# Fitting a nanobody to a charged helical surface

How can a binder cover greasy side chains while satisfying the charges beside them? That is the problem on this CATRA-associated small protein domain-containing protein from Cryptosporangium. Its helices mix nonpolar L14, V21 and F67 with charged E17, D24, D35 and R63, and burying a charge without a partner usually costs energy.

Target sequence: MPGSESVSTLPAHLVDEFRHVLADLSGRWLLPSADWEAVESWVGRGEDALRTGDRDEFTQVVRELAFYGSGRAVDASRGSREGPPPRLRERTRRIIHTLRPPAHDEPR

Starting nanobody (VHH): EVQLLESGGGLVQPGGSLRLSCAASGRTFDIPNMAWFRQAPGKERELVSEILIFGSTFYADSVKGRFTISRDNSKNTLYLQMNSLKPEDTAVYYCNARLRVGGTVYDYWGQGTLVTVSS

Here is the predicted structure of the unmutated complex.
């Protein structure tokens, strides 16, 4: 099912994947600083694609972001790693809120 | 390290069906994005279908509506249900798992399973 205002523009399952990836990114990802710059760029492209309804661009964004998080639990990246920059964390929070479908009375 | 083992290929007539399986073993506590690729004789390897960590799926235009990718996390197994098979689907099919760790890409591939669609 698509989101509340993007019914015929973007597939609902892709919008759901994007929302989940952004939530996961905010709570669980530890990446090198250079990777955060790339992630922030992809998040911005995703936000733009949501506004314009660009399915091909949005698909590419979702695939790339999911890939950046694919190794988040692997210990091999022991180098300098950090959580998302504060501006990116706030940006993702706002995007998630905008995309949230009506919840089934979910607590907290 | 992840190890991938495909099975389920074979010879089938046009219009037939096959179900491919890919058993994943080794490091299993994070299941990465997984995909099926195929390579026909004399052609470049191409993406057939992909399933993302939260369940979204993607299909090449040539297989949409005929193929279905799925994953059973309890068995660490990826599937490709192939219906309405055509001669142009003849290829070696490869299971793929990709990980990105700190900017480094790790690609894991199975050895492939041959699908032949011919009368």
């Amino acid at each position: 099912m698509p989101g509340s205002e993007s019914v015929s523009t973007l597939p609902a399952h892709l919008v759901d994947e994007f929302r989940h990836v952004l939530a996961d990114l905010s709570g669980r990802w530890l990446l090198p600083s250079a990777d955060w710059e790339a992630v922030e760029s992809w998040v911005g492209r995703g936000e733009d694609a949501l506004r314009t309804g660009d399915r091909d661009e949005f698909t590419q964004v979702v695939r790339e972001l999911a890939f950046y998080g694919s190794g988040r639990a692997v210990d091999a990246s022991r180098g300098s790693r950090e959580g998302p920059p504060p501006r990116l964390r706030e940006r993702t929070r706002r995007i998630i809120h905008t995309l949230r479908p009506p919840a089934h009375d979910e607590p907290r | 390290e992840v190890q991938l083992l495909e099975s389920g290929g074979g010879l089938v007539q046009p219009g037939g069906s096959l179900r491919l399986s890919c058993a994943a073993s080794g490091r299993t506590f994070d299941i990465p994005n997984m995909a099926w690729f195929r390579q026909a004789p004399g052609k470049e390897r191409e993406l057939v279908s992909e399933i993302l960590i939260f369940g979204s799926t993607f299909y090449a235009d040539s297989v949409k509506g005929r193929f279905t990718i799925s994953r059973d996390n309890s068995k660490n197994t990826l599937y490709l249900q192939m219906n309405s098979l055509k001669p142009e689907d003849t290829a070696v099919y490869y299971c793929n798992a990709r990980l990105r760790v700190g900017g480094t890409v790790y690609d894991y591939w199975g050895q492939g399973t041959l699908v032949t669609v011919s009368s």

All structures and binding effects here are computational estimates that only experiments could confirm. Numbering is sequential along each chain, with no antibody scheme applied. Mutations are always in the nanobody, and target residues are marked as such. Each trial is compared with the reference, the best design so far.

## CDR2 and CDR3 along the helices

Trial 1. What do T57Y and L99F do, given that T57 only grazes target H13 and L99 rests against target S70?

Result: The pair is predicted to be harmless but no gain, so the starting design remains the reference. Y57 leans on target H13 and F99 keeps the S70 contact. Binder G55 loses a backbone hydrogen bond to target E17, which may offset the added packing.

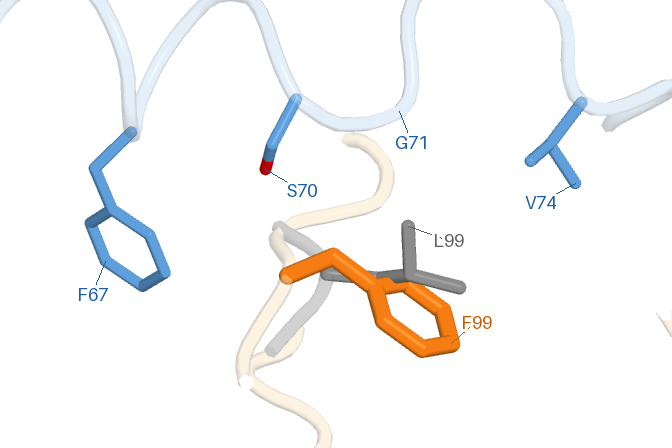
L99F near target F67, S70 and V74, with the old side chain gray, the new one orange and target residues blue. The close-ups each come from a single predicted structure, whose polar contacts are dashed; the description keeps to bonds found in a majority of the models.

Trial 2. R98 lies against target F67. R100 forms a salt bridge with target D35, touches F67 and Y68, and hydrogen-bonds to Y68, S70 and G71. How do R98M and R100M fare?

Result: They are predicted to be very harmful, leaving no reliable binding pose. Methionine offers length without charge, so losing the salt bridge is one plausible cause.

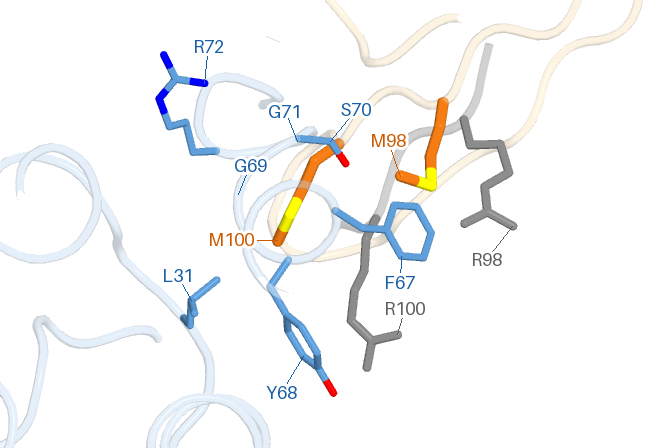
R98M and R100M laid onto the reference pose, near target F67, Y68 and S70.

Trial 3. F54 sits against target E17, H20, V21 and D24, its backbone bonded to E17. What follows from F54Y together with R98K, beside target F67?

Result: The change is predicted to be harmless, and the reference stands. Y54 keeps the ring's contacts and adds a hydrogen bond to target D24, while K98 still meets F67. Binder S56 loses a bond to target H13, perhaps cancelling the gain.

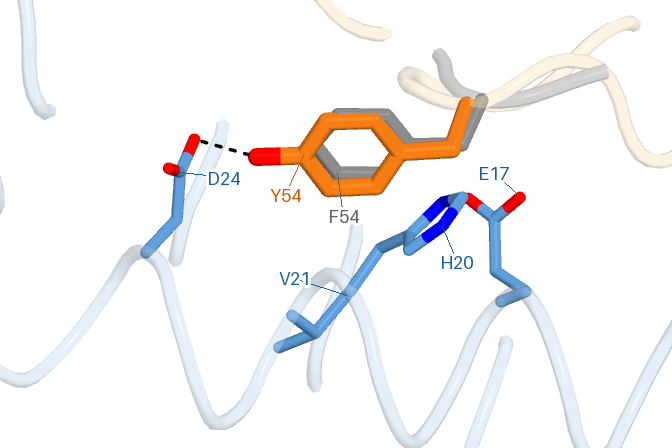
F54Y among target E17, H20, V21 and D24.

Trial 4. What if R27K alters CDR1 where it brushes target V74, while F54T replaces the ring beside target H20 and V21?

Result: The prediction is very harmful, with no dependable placement for the nanobody. Threonine probably covers too little of the helix, though R27K may contribute.

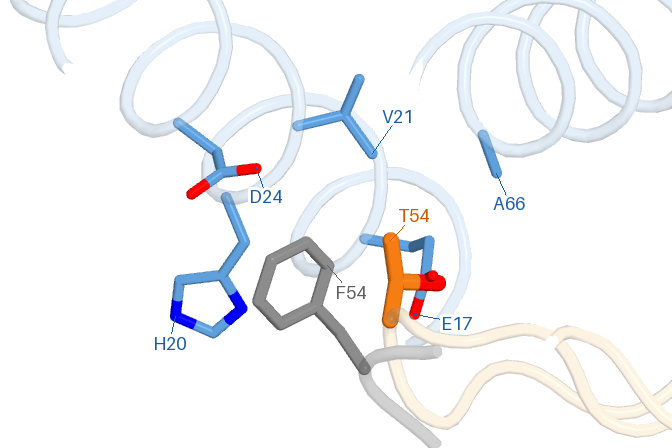
F54T laid onto the reference pose, near target E17, H20, V21 and D24.

Trial 5. I53 lightly touches target E17 and R72, and S56 hydrogen-bonds to target H13 and E17. What comes of I53L with S56R?

Result: This combination is predicted to be severely harmful, and its pose is uncertain. Arginine could in principle pair with target E17, but it may be too long for the space serine occupies.

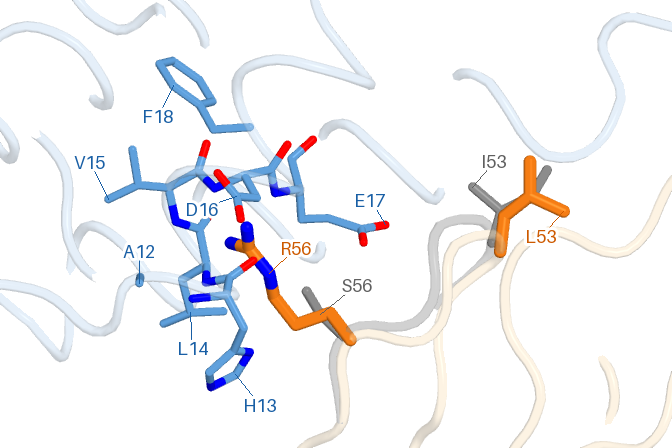
S56R and I53L laid onto the reference pose, near target H13, L14 and E17.

## CDR1 and the loops beside it

Trial 6. R27 skims target V74, and I53 skims target E17 and R72. What is the effect of R27L and I53N?

Result: Together they are predicted to be very harmful, yielding no trustworthy complex. Such faint original contacts do not explain a loss this large.

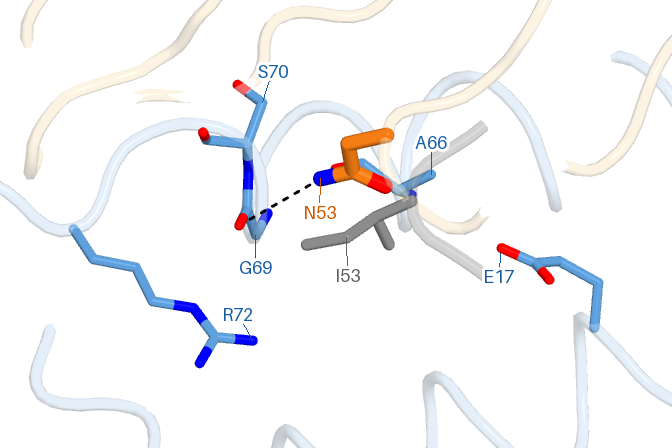
I53N near target E17, A66, G69 and R72.

Trial 7. R98 and R100 both touch target F67, and R100 pairs with target D35. How does the design respond to R98P and R100K?

Result: A very harmful effect is predicted, with no settled pose. Proline may distort CDR3, and lysine keeps the charge but lacks arginine's broad hydrogen-bonding tip. Either could be responsible.

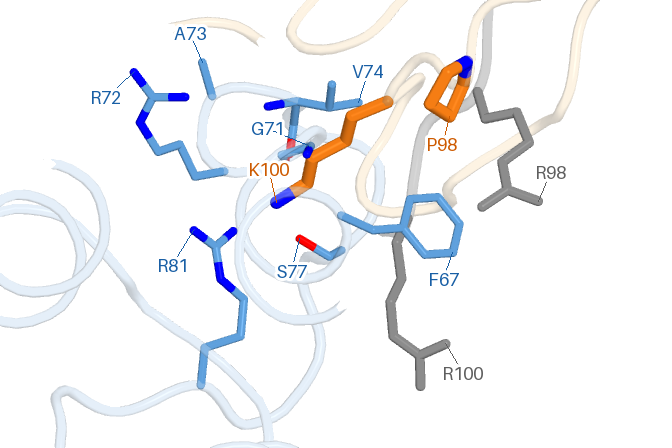
R98P and R100K laid onto the reference pose, near target F67, G71 and R72.

Trial 8. N33 just reaches target A66, F67 and S70, and T57 just reaches target H13. What do N33Y and T57Q bring?

Result: The mutations are predicted to be harmful. Y33 meets target F67 and Q57 remains peripheral, but binder G55 and S56 each lose a hydrogen bond to target E17, and binder L52 leaves R63. The bulky ring may nudge CDR2 out of position.

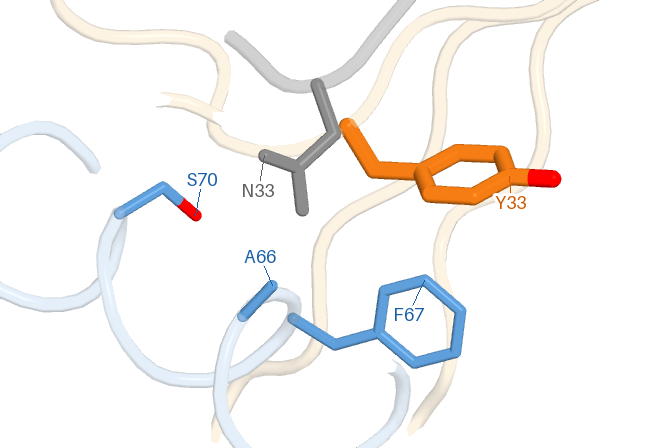
N33Y beside target A66, F67 and S70.

Trial 9. What about N33L and I53L, where the old residues make only glancing contact, N33 with target A66, F67 and S70, and I53 with target E17 and R72?

Result: The pair is predicted to be helpful and becomes the reference. L33 nestles against target A66, F67 and S70. L53 meets target A66 and G69 and bonds to E17 through its backbone. Both leucines seem to fill loosely covered surface, so the credit is shared. I53L also appeared in trial 5, which makes S56R the likelier problem there.

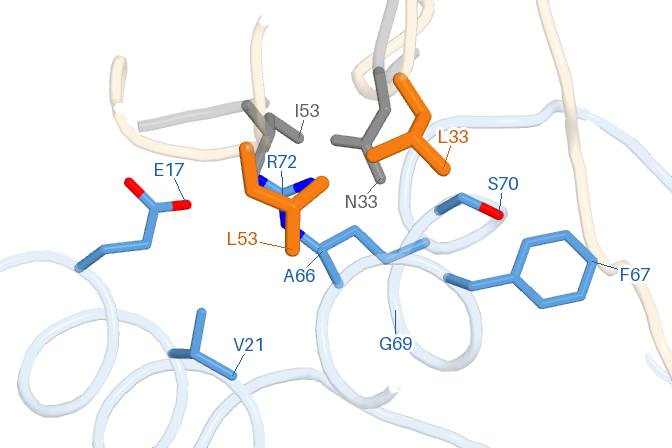
N33L and I53L near target E17, A66, F67, G69 and S70.

## The rim of the interface

Trial 10. T57 grazes target H13, and Y106 in CDR3 has no lasting contact with the target. What happens with T57A and Y106V?

Result: They are predicted to be helpful, and both join the reference. Neither new side chain gains a contact, but the nanobody shifts. Binder D30 forms a salt bridge with target R28, and binder P32 settles against target A66 and F67. Meanwhile binder L33 leaves target A66 and S70, and binder L52 leaves R63. The benefit seems indirect and cannot be assigned to either mutation.

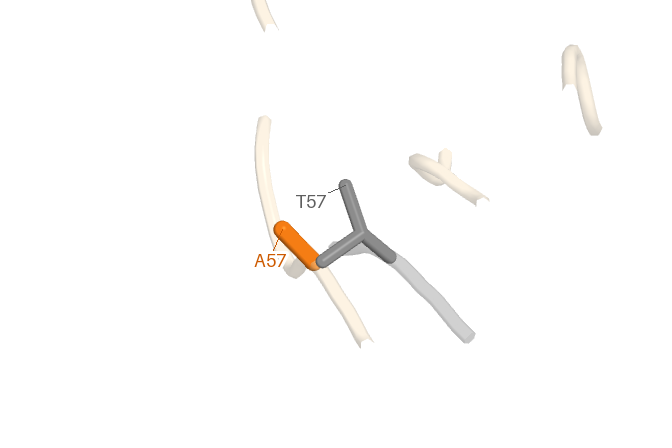
T57A, with no target residue close enough to be drawn.

## The faces around target E17 and F67

Trial 11. F54 covers target E17, H20, V21 and D24, while V105 touches target F67. How do F54L and V105A compare?

Result: The variant is predicted to be very harmful and has no convincing pose. Both side chains stay nonpolar but shrink, probably thinning the packing on two helices at once.

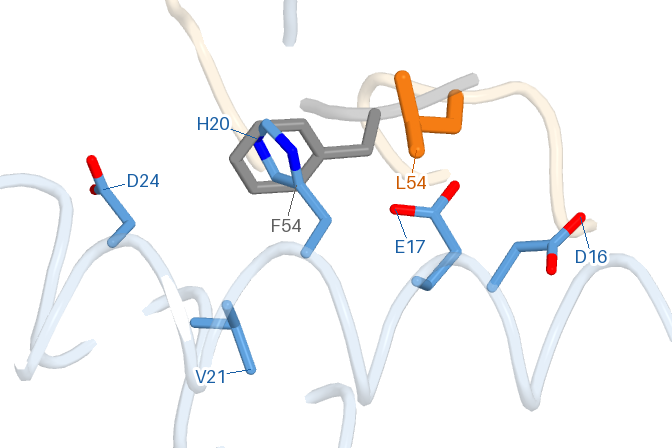
F54L near target E17, H20, V21 and D24.

Trial 12. L33 rests on target F67, and S56 bonds to target H13 and E17. What results from L33N with S56D?

Result: These are predicted to be strongly harmful, leaving the binding mode unresolved. Asparagine undoes part of trial 9, and aspartate would put a negative charge beside target E17, where repulsion is likely.

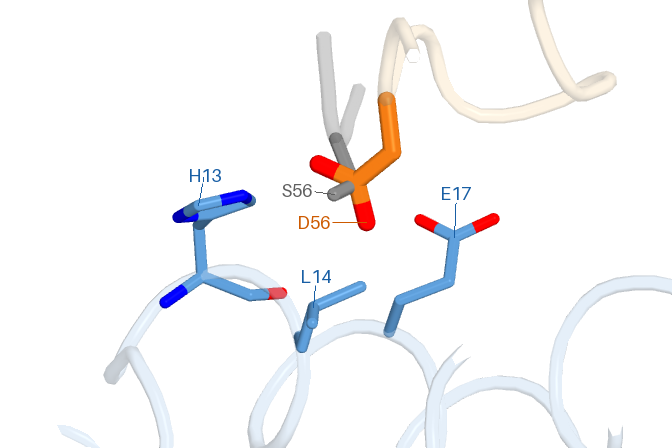
S56D beside target H13, L14 and E17.

Trial 13. F54 lies over target H20 and V21, and S56 bonds to target H13 and E17. What do F54L and S56I do?

Result: Again the prediction is very harmful, without a reliable pose. The flat ring and the serine hydroxyl both disappear, and branched isoleucine may crowd the loop.

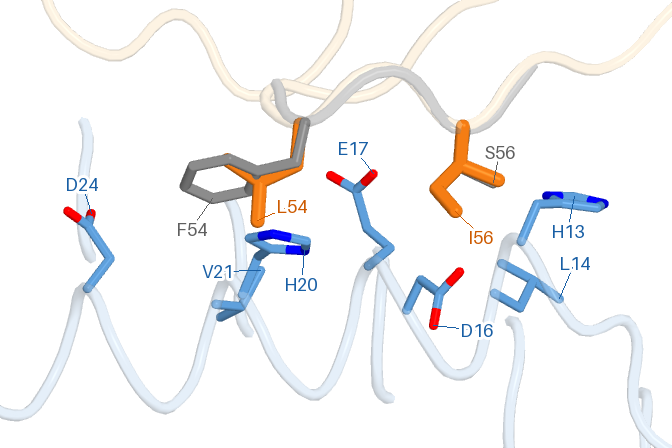
F54L and S56I laid onto the reference pose, near target H13, E17, H20 and V21.

Trial 14. How do F54I and S56G fare at those same positions, which flank target E17?

Result: They too are predicted to be very harmful, and no pose is dependable. Glycine cannot crowd anything, so added bulk at 56 cannot explain this loss. The missing ring, the missing hydroxyl or a floppier loop could.

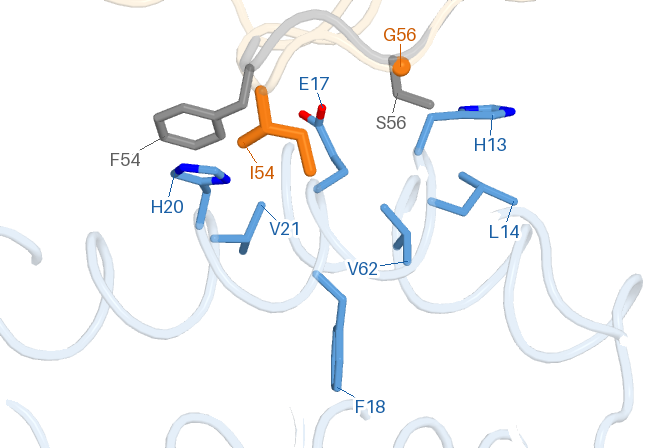
F54I and S56G laid onto the reference pose, near target H13, E17, H20 and V21.

Trial 15. P32 fits against target A66, F67 and S70, and E50 forms a salt bridge with target R63. What follows from P32W and E50W?

Result: The two tryptophans are predicted to be severely harmful, with no credible complex. They remove a charge pair and add bulk where there may be little room.

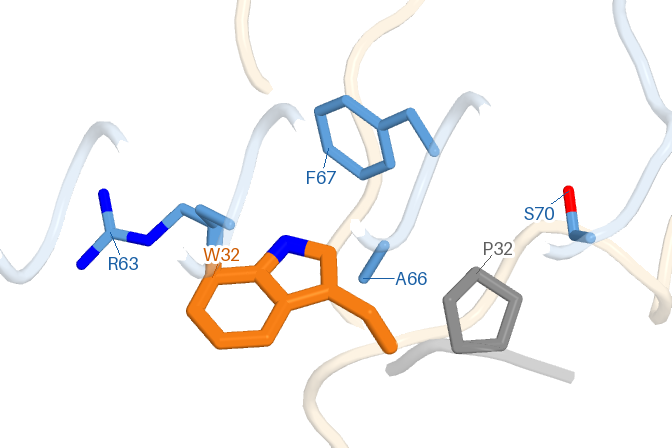
P32W near target R63, A66, F67 and S70.

Trial 16. What if P32Y replaces the proline beside target A66, F67 and S70, while A57T restores threonine near target H13?

Result: This is predicted to be very harmful. The pose moves, Y32 finds no stable contact, and binder D30 loses its salt bridge with target R28. T57 still only brushes target H13. Earlier references carried T57, so the tyrosine is the stronger suspect, though the reversal may matter too.

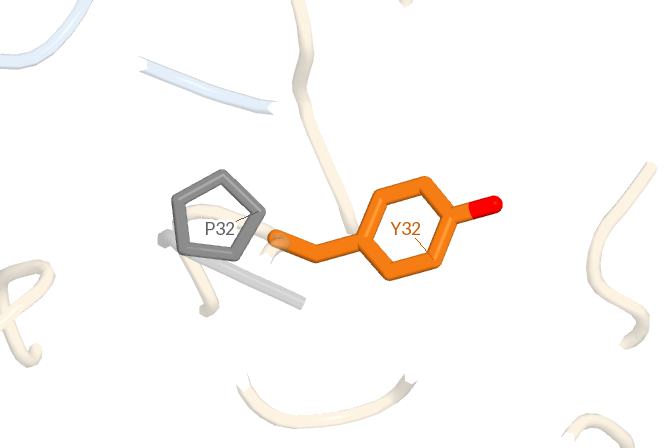
P32Y with the old binder laid onto the new pose, and no target residue close enough to be drawn.

Trial 17. L52 touches target E17. R100 lies against target F67 and Y68, bonds to S70 through its backbone, and sits near the like-charged R78. What is the outcome of L52E and R100F?

Result: The pair is predicted to be very harmful, and the nanobody cannot be placed with confidence. Phenylalanine would remove the repulsion from target R78, but also arginine's polar reach. Glutamate probably introduces a new repulsion with target E17.

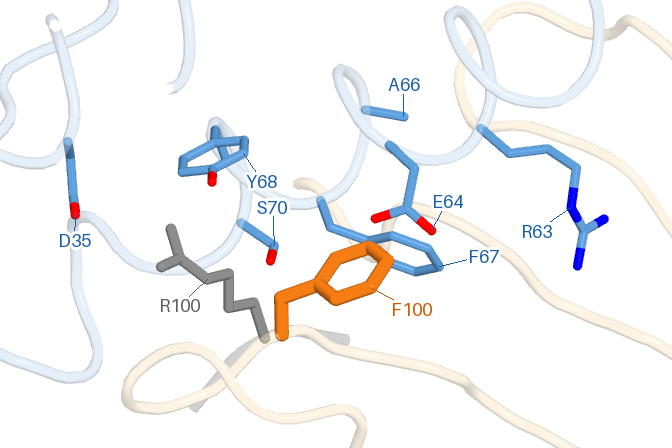
R100F laid onto the reference pose, near target D35, F67, Y68 and S70.

Trial 18. P32 contacts target A66, F67 and S70, while G102 skims target D75 and R78. How do P32R and G102F perform?

Result: Their predicted effect is very harmful. R32 touches target G69 and S70 and bonds to the G69 backbone, and F102 meets target A73, V74 and D75. These new contacts apparently cannot replace proline's fit against target A66 and F67, although losing glycine's flexibility could also be costly.

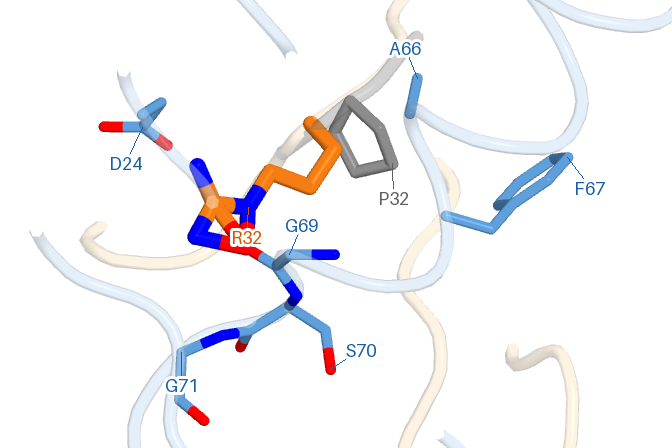
P32R near target A66, F67, G69 and S70.

Trial 19. L53 bonds to target E17 through its backbone, and R98 touches target F67 close to the positive R63. What do L53K and R98K change?

Result: They are predicted to be helpful, and both enter the reference. K53 keeps the backbone bond and adds a salt bridge with target D24. K98 keeps the F67 contact without the close approach to target R63. Better charge matching is the likely reason, though neither mutation is tested alone.

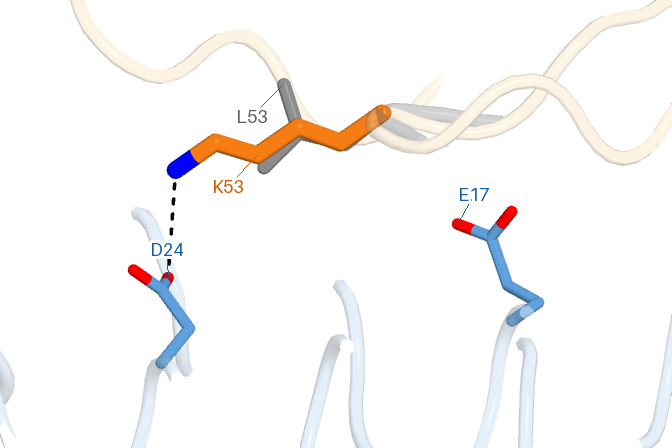
L53K beside target E17 and D24.

## The whole interface

The best design is the trial 19 variant, carrying N33L, I53K, T57A, R98K and Y106V. Its interface is modelled with confidence, and it is predicted to be a large improvement over the start.

Final nanobody: EVQLLESGGGLVQPGGSLRLSCAASGRTFDIPLMAWFRQAPGKERELVSEILKFGSAFYADSVKGRFTISRDNSKNTLYLQMNSLKPEDTAVYYCNAKLRVGGTVVDYWGQGTLVTVSS

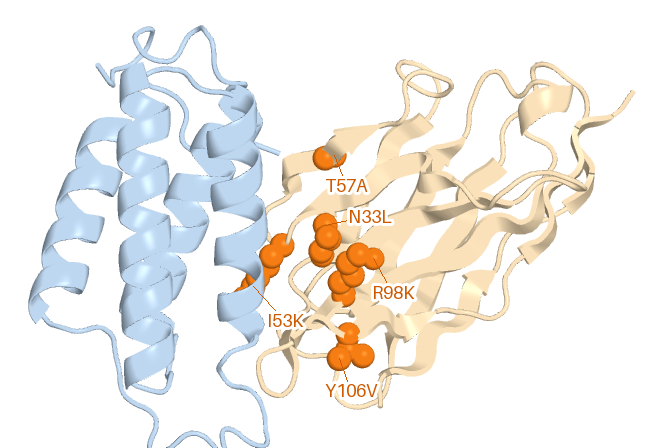
The final complex, with the target pale blue, the binder pale orange and side chains that differ from the start as orange spheres.

What does this target want from a binder? On the helix bearing target E17, the predictions favor CDR2 backbone hydrogen bonds to that glutamate, an aromatic ring at binder 54 over target H20 and V21, and a small hydroxyl-bearing serine at 56 beside target H13. Around target F67, they favor compact nonpolar side chains, namely binder P32, L33 and V105, along with the aliphatic stems of K98 and R100.

They also favor matched charges: binder K53 with target D24, binder E50 with target R63, and binder R100 with target D35. They disfavor acids at binder 52 or 56 near target E17, bulky residues at 32, nonaromatic residues at 54 and replacing R100. Because every trial pairs two mutations, each preference for a single position remains an inference.